Edits to a minibinder against the CRISPR-associated protein Cas_csx3

The target is a bacterial CRISPR-associated protein, Cas_csx3, possibly shown here as a single domain of a longer chain.

Target sequence: MIIIDLSTVFDNVAKLSNLDEYLGKCMNLAGEGDEVILTGSAPVWLYLAVAHALHGKAKKLIYRSPVTGDVVIFDHDPF
Starting binder sequence: STEAILAFLEKSEKGSPSSDKQRIKILKKFVEKYEKVKAEGDDDDDDPEWLKYGYRVAKKIIAAYEQ

The two are predicted to dock like this:
Amino acid sequence: MIIIDLSTVFDNVAKLSNLDEYLGKCMNLAGEGDEVILTGSAPVWLYLAVAHALHGKAKKLIYRSPVTGDVVIFDHDPF
Amino acid sequence: STEAILAFLEKSEKGSPSSDKQRIKILKKFVEKYEKVKAEGDDDDDDPEWLKYGYRVAKKIIAAYEQ
């Protein structure tokens, strides 16, 4: 299990033109078959694009926020 | 279009990223805009895959917030 704080993935201001760079960092942080928690102060588009990128690599993805709690985005092995 | 949706998402991130509550508001506006564009007959074949997937993710997060 790994927690990715998306605020650590970009420097200063996240730019949509740099999305591929950010996705690469997240793919390197997540091991094949990991359970991943996404959290942190980051743009909506980054959360959505990272969730898609991890869909083919991570076993389970959770969105973590104080206002929603843990929200399961996908779970490829529910047993 | 797709360009209008992407412009909205990028514009919503000017300055520092929003608080957790503000992120929910942005997610809701994204879903509304996505649905409006598709209701106007726009074909989603040209949408980036992450945008189409992101729509489903956004709805899950919003639903959890409203539970």
């Amino acid at each position: 299990m790994i927690i990715i704080d998306l605020s650590t993935v970009f420097d200063n201001v996240a730019k949509l033109s740099n999305l591929d760079e950010y996705l690469g960092k997240c793919m390197n942080l997540a091991g094949e078959g990991d359970e991943v928690i996404l959290t942190g102060s980051a743009p909506v588009w980054l959360y959505l694009a990272v969730a898609h990128a991890l869909h083919g690599k991570a076993k389970k993805l959770i969105y973590r926020s104080p206002v929603t709690g843990d929200v399961v985005i996908f779970d490829h092995d529910p047993f | 279009s797709t360009e209008a949706i992407l412009a909205f998402l990028e514009k919503s991130e000017k300055g520092s990223p929003s608080s957790d509550k503000q992120r929910i508001k942005i997610l809701k506006k994204f879903v509304e805009k996505y649905e409006k564009v598709k209701a106007e007959g726009d074909d989603d074949d040209d949408d980036p895959e992450w945008l189409k997937y992101g729509y489903r993710v956004a709805k899950k997060i919003i639903a959890a917030y409203e539970q």

The structures and binding effects described here are plausible, but all of them are computed predictions and none has been measured.

Trial 1 makes the edits K21Q, R23H and G54W. With them, the binder may well bind the target less avidly than the starting design, which stays the template. In the template, R23 on helix 2 hydrogen-bonds to the target's Y63 and to the backbone of G40, and packs against V44, Y47 and Y63. H23 keeps the bond to Y63 but trades G40 for the backbone of A42 and no longer packs on Y63. On helix 3, W54 gains packing on W45, L48 and A49, where G54 only grazes L48. Q21 touches V67 as lightly as K21 does. Histidine is shorter than arginine and usually carries less charge, which may be part of the loss.

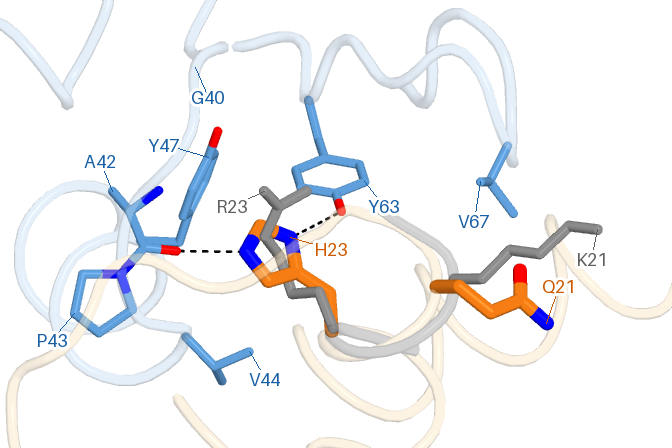
Close-up of R23H and K21Q near target residues G40, A42, V44, Y47, Y63 and V67, with the old side chains gray, the new ones orange and the target's residues blue. These views use one predicted model apiece and draw its polar contacts as dashes; the discussion ignores those that don't recur across predictions.

Trial 2 makes the edits I24L, F30L and A58L. If they go ahead, the template is expected to be much the better binder of the target, so it stands. F30, on helix 2, packs on the target's L48; L30 only grazes it. L24 loses the light touches I24 has with V67 and T68, and L58 meets L48 no more firmly than A58 does. Elsewhere, the binder's W50 loses L19 and W45. Leucine has no aromatic ring to lay against L48, which may contribute, though the three edits can't be separated.

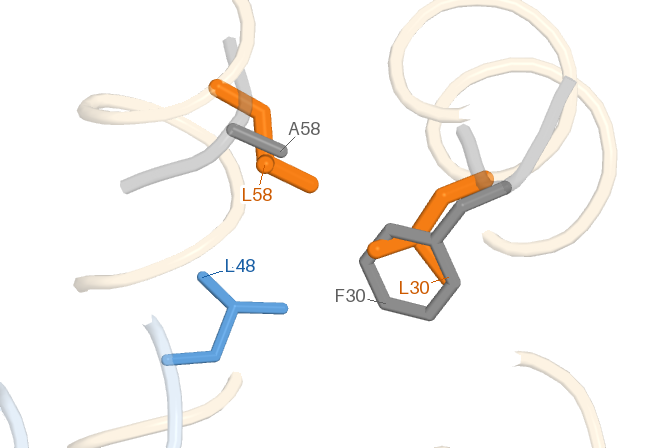
Close-up of F30L and A58L beside target residue L48.

Trial 3 makes the edits P17F, F30K and E49D. After them, the binder is predicted to show a large loss in affinity relative to the template, which is kept. In the loop after helix 1, P17 packs on the target's S41, while F17 reaches F10, A42 and P43 instead. K30 leaves L48 and packs on V44, and D49 stays against H52 as E49 does. W50 also loses W45 and L48. A charged lysine probably suits this nonpolar patch less well than phenylalanine, but the effect of F17 is mixed in with it.

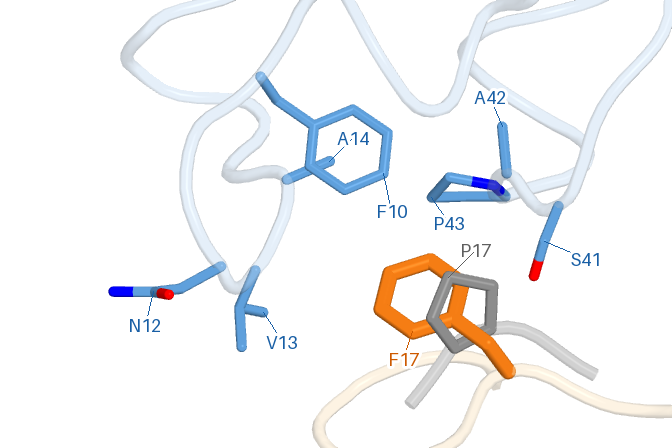
Close-up of P17F among target residues F10, S41, A42 and P43.

Trial 4 makes the edits L27V, W50F and A58Y. Together they probably impair binding severely, and the template is unchanged. W50, near the start of helix 3, packs on the target's L19, W45, L48, A49 and H52; F50 keeps only L48 and H52. V27 still packs on V44. Y58 adds packing on V44 and L48 and hydrogen bonds to the backbone of both, yet the prediction is still poor. The likeliest reason is that phenylalanine's smaller ring covers less of the target than tryptophan's.

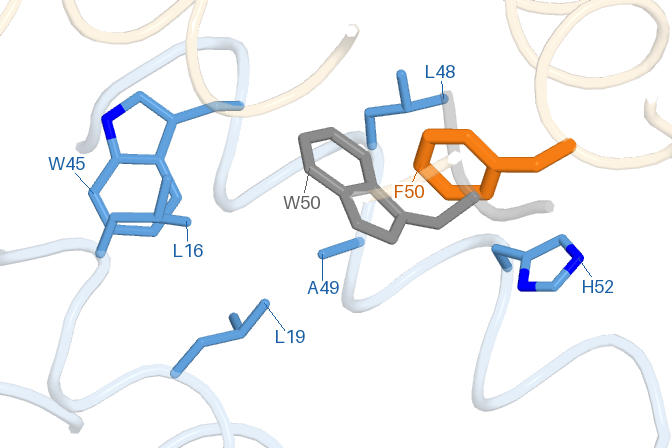
Close-up of W50F among target residues L16, L19, W45, L48, A49 and H52.

Trial 5 makes the edits R23I, E49L, Y53L and A64M. The complex between the target and this variant is predicted to bind far less tightly than the template, which remains in place. The model can't place the variant reliably on the target, so there are no new contacts to compare. At stake in the template are R23's hydrogen bonds to Y63 and the G40 backbone, E49's packing on H52, Y53's packing on A51, H52 and H55, and A64's on V71. Isoleucine's side chain can't form hydrogen bonds, which may be one reason for the failure.

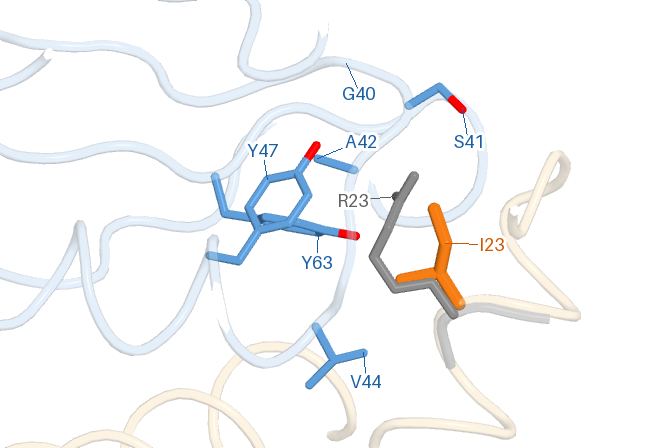
Close-up of R23I, with the variant laid onto the earlier design's pose, near target residues G40, A42, V44, Y47 and Y63.

Trial 6 makes the edits E13D, S18P, L27M and K60I. Their status: predicted affinity improved over the template, so all four are carried forward. D13 keeps its packing on the target's P43 but gives up W45 and a hydrogen bond to the backbone of V44. P18 packs on A42 and P43, where S18 only brushes S41, and neighboring P17 gains F10. M27 adds Y63 to the V44 contact. I60 loses K60's hydrogen bond to the backbone of I73 and settles for light touches on V71, V72 and I73. The added nonpolar contact at 18 and 27 may outweigh the lost hydrogen bonds, but no single edit can be credited.

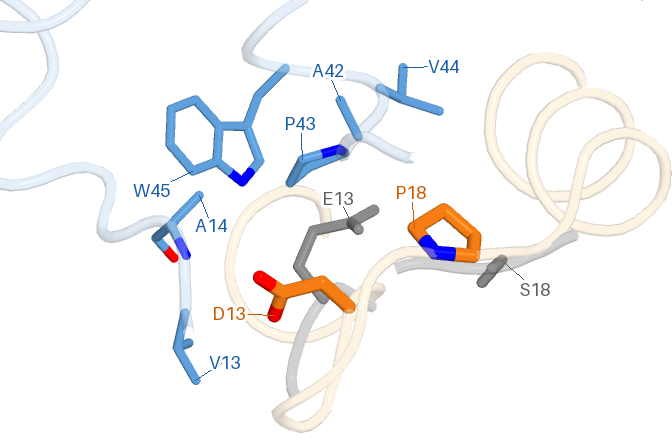
Close-up of E13D and S18P near target residues A42, P43, V44 and W45.

Trial 7 makes the edits L6M, M27E and Y65R. With them, the binder may well bind the target less avidly, and the new template is retained. E27 still packs on V44, but a hydrogen bond to Y63 replaces M27's packing there. Near the end of helix 3, R65 keeps T68 and loses V67, while M6 touches L16 as lightly as L6 does. D20 also loses its hydrogen bond to S65. A negative charge next to V44 is probably less welcome than methionine's nonpolar chain.

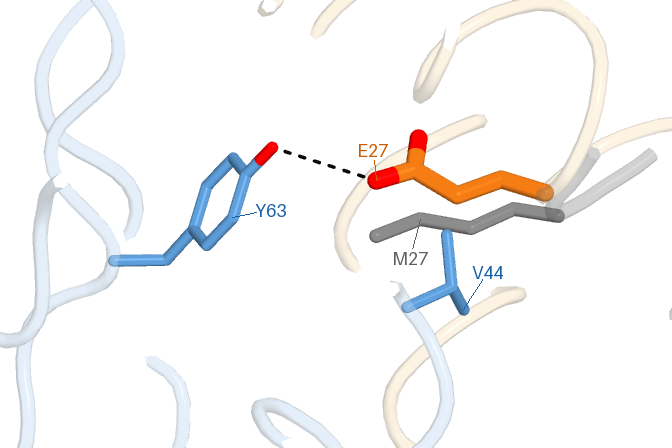
Close-up of M27E beside target residues V44 and Y63.

Trial 8 makes the edits L9I, I60M and Y65R. If they go ahead, the template is expected to be the better binder of the target, and it stays. The direct contacts give little hint of this: I9 still packs on W45, M60 packs more firmly on I73 than I60 does, and R65 keeps both V67 and T68. The only contact lost is K21's light one with V67. Replacing an aromatic tyrosine with a charged arginine may matter, but the contacts don't settle it.

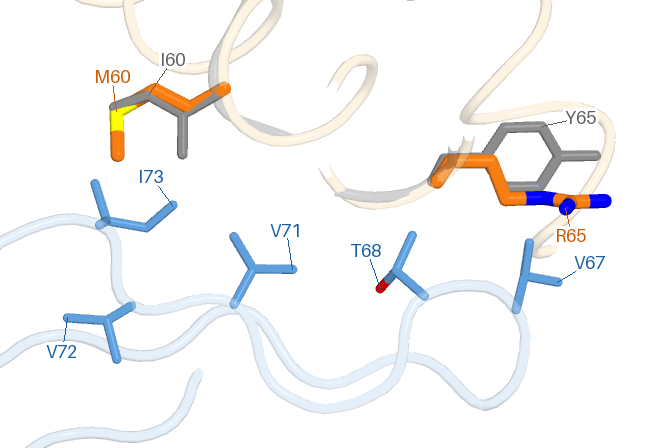
Close-up of Y65R and I60M near target residues V67, T68, V71, V72 and I73.

Trial 9 makes the edits L6H, L9F, E49D and I61M. After them, the binder is predicted to show a loss in affinity relative to the template, which is kept. The edited positions hold up well: H6 packs on L16, F9 adds V44 to W45, D49 stays on H52, and M61 keeps Y63 and I73. The losses fall elsewhere, as E10 comes away from L16, M27 from Y63, and D20 from its hydrogen bond to S65. These may cancel the local gains, though which edit causes them is unclear.

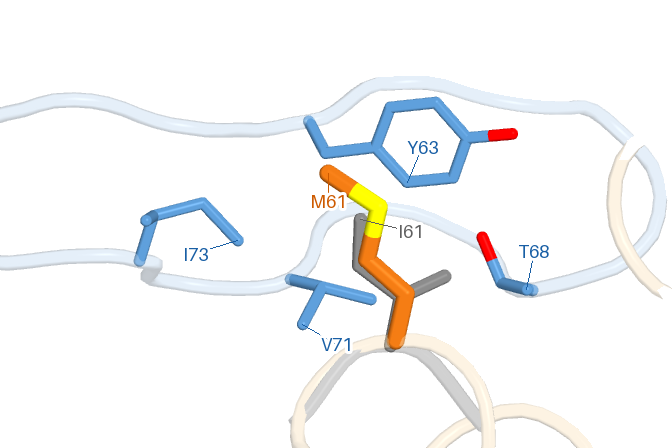
Close-up of I61M near target residues Y63, T68, V71 and I73.

Trial 10 makes the edits R23L, E49Q and V57M. They probably impair binding badly, and the template stands. The variant has no reliable predicted placement. What it puts at risk is R23's hydrogen bonding to Y63 and to the backbones of G40 and A42, along with E49's packing on H52 and V57's on L48 and I73. Leucine may pack on nonpolar neighbors, but its side chain can't replace arginine's hydrogen bonds, a likely part of the problem.

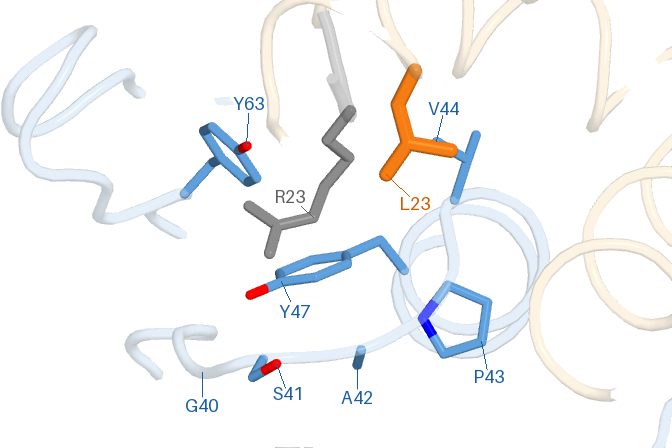
Close-up of R23L, with the variant laid onto the earlier design's pose, near target residues G40, A42, V44, Y47 and Y63.

Trial 11 makes the edits E10I, D13I and G54Q. The complex between the target and this variant is predicted to bind far less tightly than the template, which is unchanged. Again the model finds no dependable placement. In the template, E10 packs on L16, D13 on P43, and G54 only grazes L48. Two acidic side chains become nonpolar here, but the contacts don't show why that should cost so much.

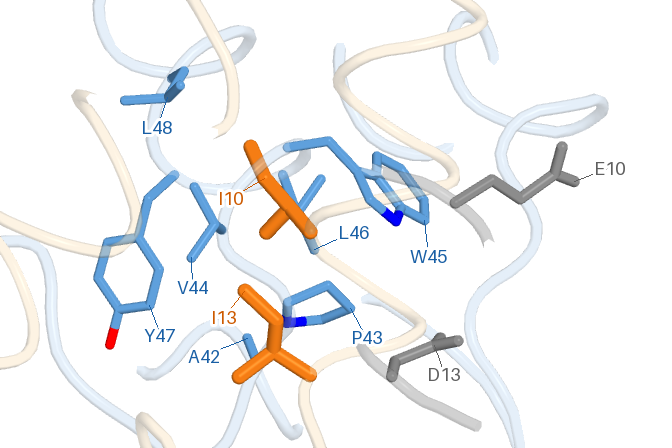
Close-up of D13I and E10I, with the variant laid onto the earlier design's pose, near target residues P43, V44, W45 and L48.

Trial 12 makes the edits L6N, L9H, I24Y and Y53K. Their status: predicted affinity diminished versus the template, which is retained. N6, H9 and Y24 all lack steady contact with the target, so L9's packing on W45 disappears. K53 only skims H52, where Y53 packs on A51, H52 and H55. Y65 gains packing and a hydrogen bond with Y63, without rescuing the prediction. Polar side chains are probably poor substitutes for leucine against W45.

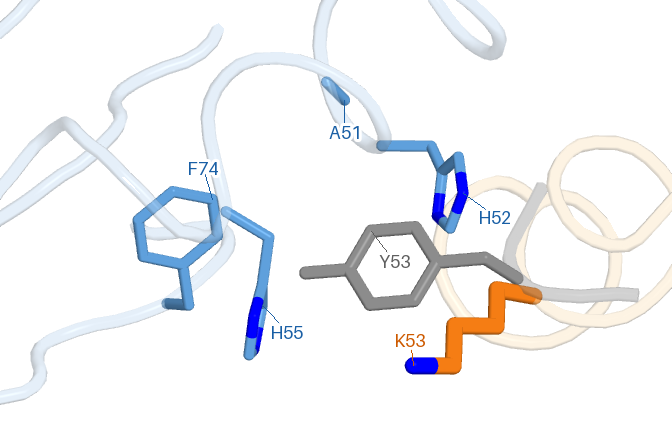
Close-up of Y53K near target residues A51, H52 and H55.

Trial 13 makes the edits E10V, Y53H, G54E and V57Y. With them, the binder may well bind the target less avidly, so the template stays. V10 still packs on L16. H53 gains a hydrogen bond to H52 and keeps H55 but drops A51. E54 packs on L48, and Y57 gives up L48 for A51, H52 and F74 while keeping I73. Elsewhere, W50 loses L19 and D20 its bond to S65. Glutamate's charge is a doubtful match for L48, which may explain part of the result.

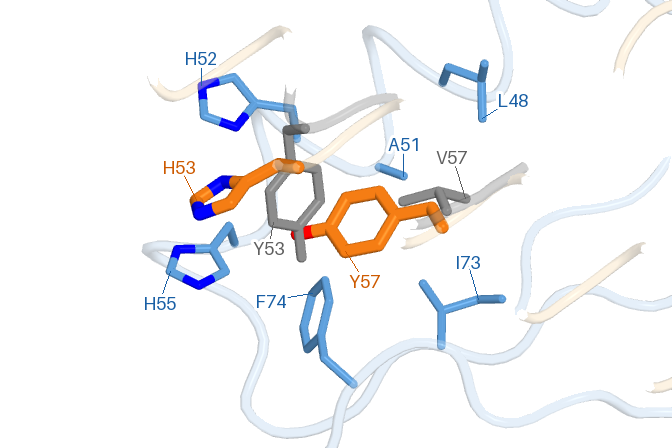
Close-up of V57Y and Y53H near target residues L48, A51, H52, H55, I73 and F74.

Trial 14 makes the edits L9M, F30Y, W50Q and V57L. If they go ahead, the template is expected to be by far the better binder of the target, and it is kept. M9 adds V44 and L48 to W45, and Y30 holds on to L48. L57 keeps I73 but loses L48. Q50 only skims H52, having lost L19, W45, L48 and A49. Glutamine is smaller, polar and not aromatic, so it probably can't stand in for tryptophan here.

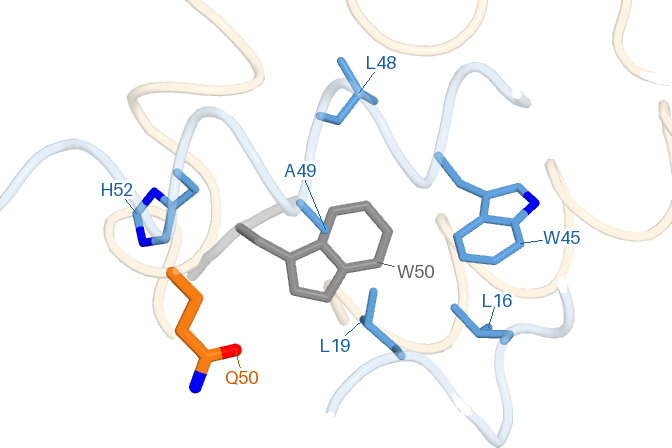
Close-up of W50Q among target residues L16, L19, W45, L48, A49 and H52.

Trial 15 makes the edits D13E, G15V and Y53R. After them, the binder is predicted to show a loss in affinity relative to the template, which stands. E13 gains V44 and hydrogen bonds to W45 and the V44 backbone, while V15 touches V13 as lightly as G15 does. R53 hydrogen-bonds to H52 and H55 but loses A51. The new polar contacts may not make up for the missing tyrosine ring.

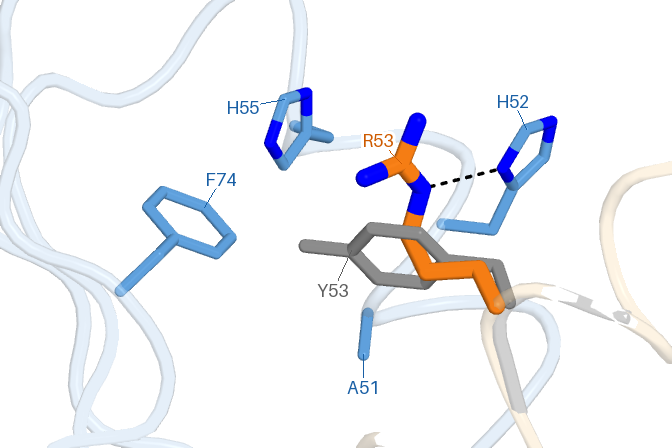
Close-up of Y53R near target residues A51, H52 and H55.

Trial 16 makes the edits D13E, M27L and D47E. Together they probably make little or no difference to binding, and the template is not replaced. E13 keeps D13's packing on P43, L27 keeps V44 but not Y63, and residue 47, in the loop before helix 3, has no steady target contact either way. All three edits preserve the charge or nonpolar character of the side chain, which fits a near-neutral result.

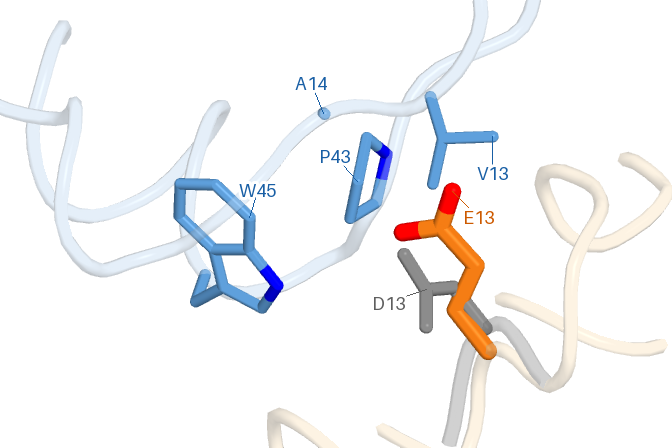
Close-up of D13E near target residues P43 and W45.

Trial 17 makes the edits S12A, D20A and D47E. The complex between the target and this variant is predicted to bind more tightly than the template, and all three edits are carried forward. A20 keeps D20's packing on P66 and V67 but loses the hydrogen bond to S65. Positions 12 and 47 make no steady contact before or after. E10 gains a hydrogen bond to the backbone of L16, while R23 loses the one to A42. Removing a charge beside P66 and V67 may help, but the contacts explain the gain only weakly.

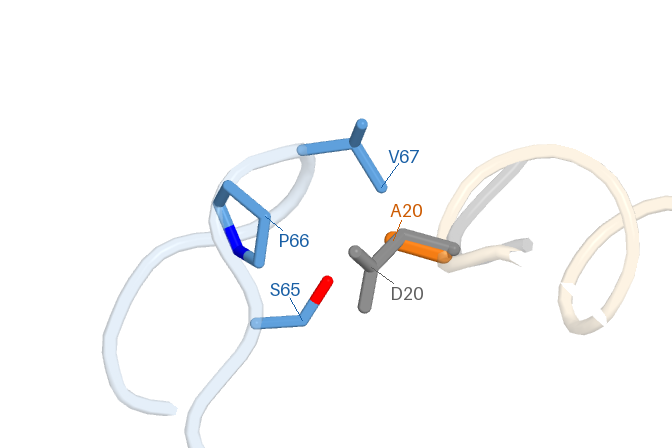
Close-up of D20A near target residues S65, P66 and V67.

Trial 18 makes the edits K21L, E49S and K52R. Their status: predicted affinity about level with the template, which is kept. L21 touches V67 as lightly as K21 does, S49 hydrogen-bonds to H52 where E49 only grazes it, and residue 52 has no steady contact in either version. Changes at such lightly engaged positions would be expected to matter little.

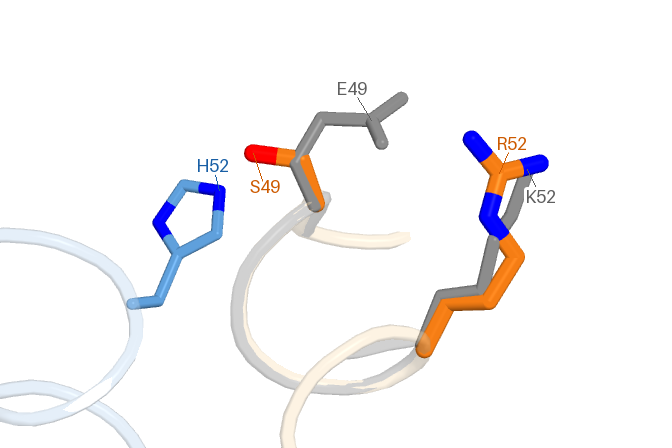
Close-up of E49S and K52R near target residue H52.

The overall best is the variant from trial 17, predicted to bind better than the starting design. It carries E13D, S18P, L27M and K60I, plus S12A, D20A and D47E.

Final binder sequence: STEAILAFLEKADKGSPPSAKQRIKIMKKFVEKYEKVKAEGDDDDDEPEWLKYGYRVAKIIIAAYEQ

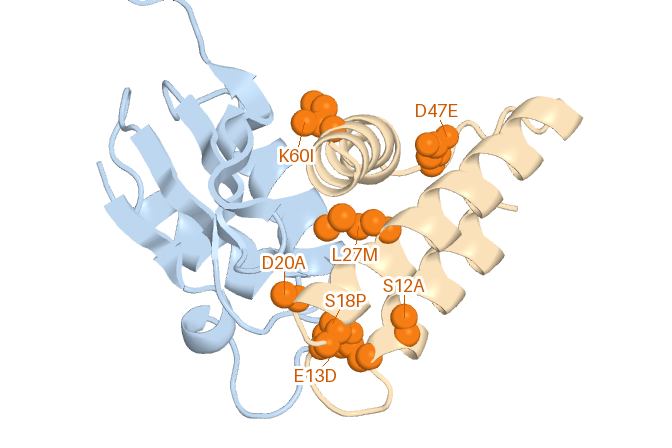
The whole final complex, with the target pale blue, the binder pale orange and the side chains that differ from the start shown as orange spheres.

For this target, the predictions favor a binder that lays large nonpolar and aromatic side chains over W45, L48 and H52. W50 is central, and the variants with phenylalanine or glutamine there fare far worse. F30 belongs against L48, and Y53 against A51, H52 and H55; every replacement tried at either position sits in a losing set, though always alongside other edits. Position 9 looks best as leucine, on W45.

R23 is the main polar anchor, bonding to Y63 and the G40 backbone. Histidine, isoleucine and leucine all appear in losing sets there, so a long, charged side chain looks safest. Position 27 wants a nonpolar chain against V44, with methionine or leucine preferred to glutamate. Prolines at 17 and 18 suit the F10 and S41 to P43 surface, and alanine at 20 suits P66 and V67. An acid at 13 is acceptable as either aspartate or glutamate.

The things to avoid are shrinking W50, losing R23's hydrogen bonds, and putting charge where the target is nonpolar. Extra contacts alone are a poor guide, since several variants gain them and are still predicted to bind less well. Because the edits were tried in groups, most of these preferences are inferences that single-edit tests could overturn.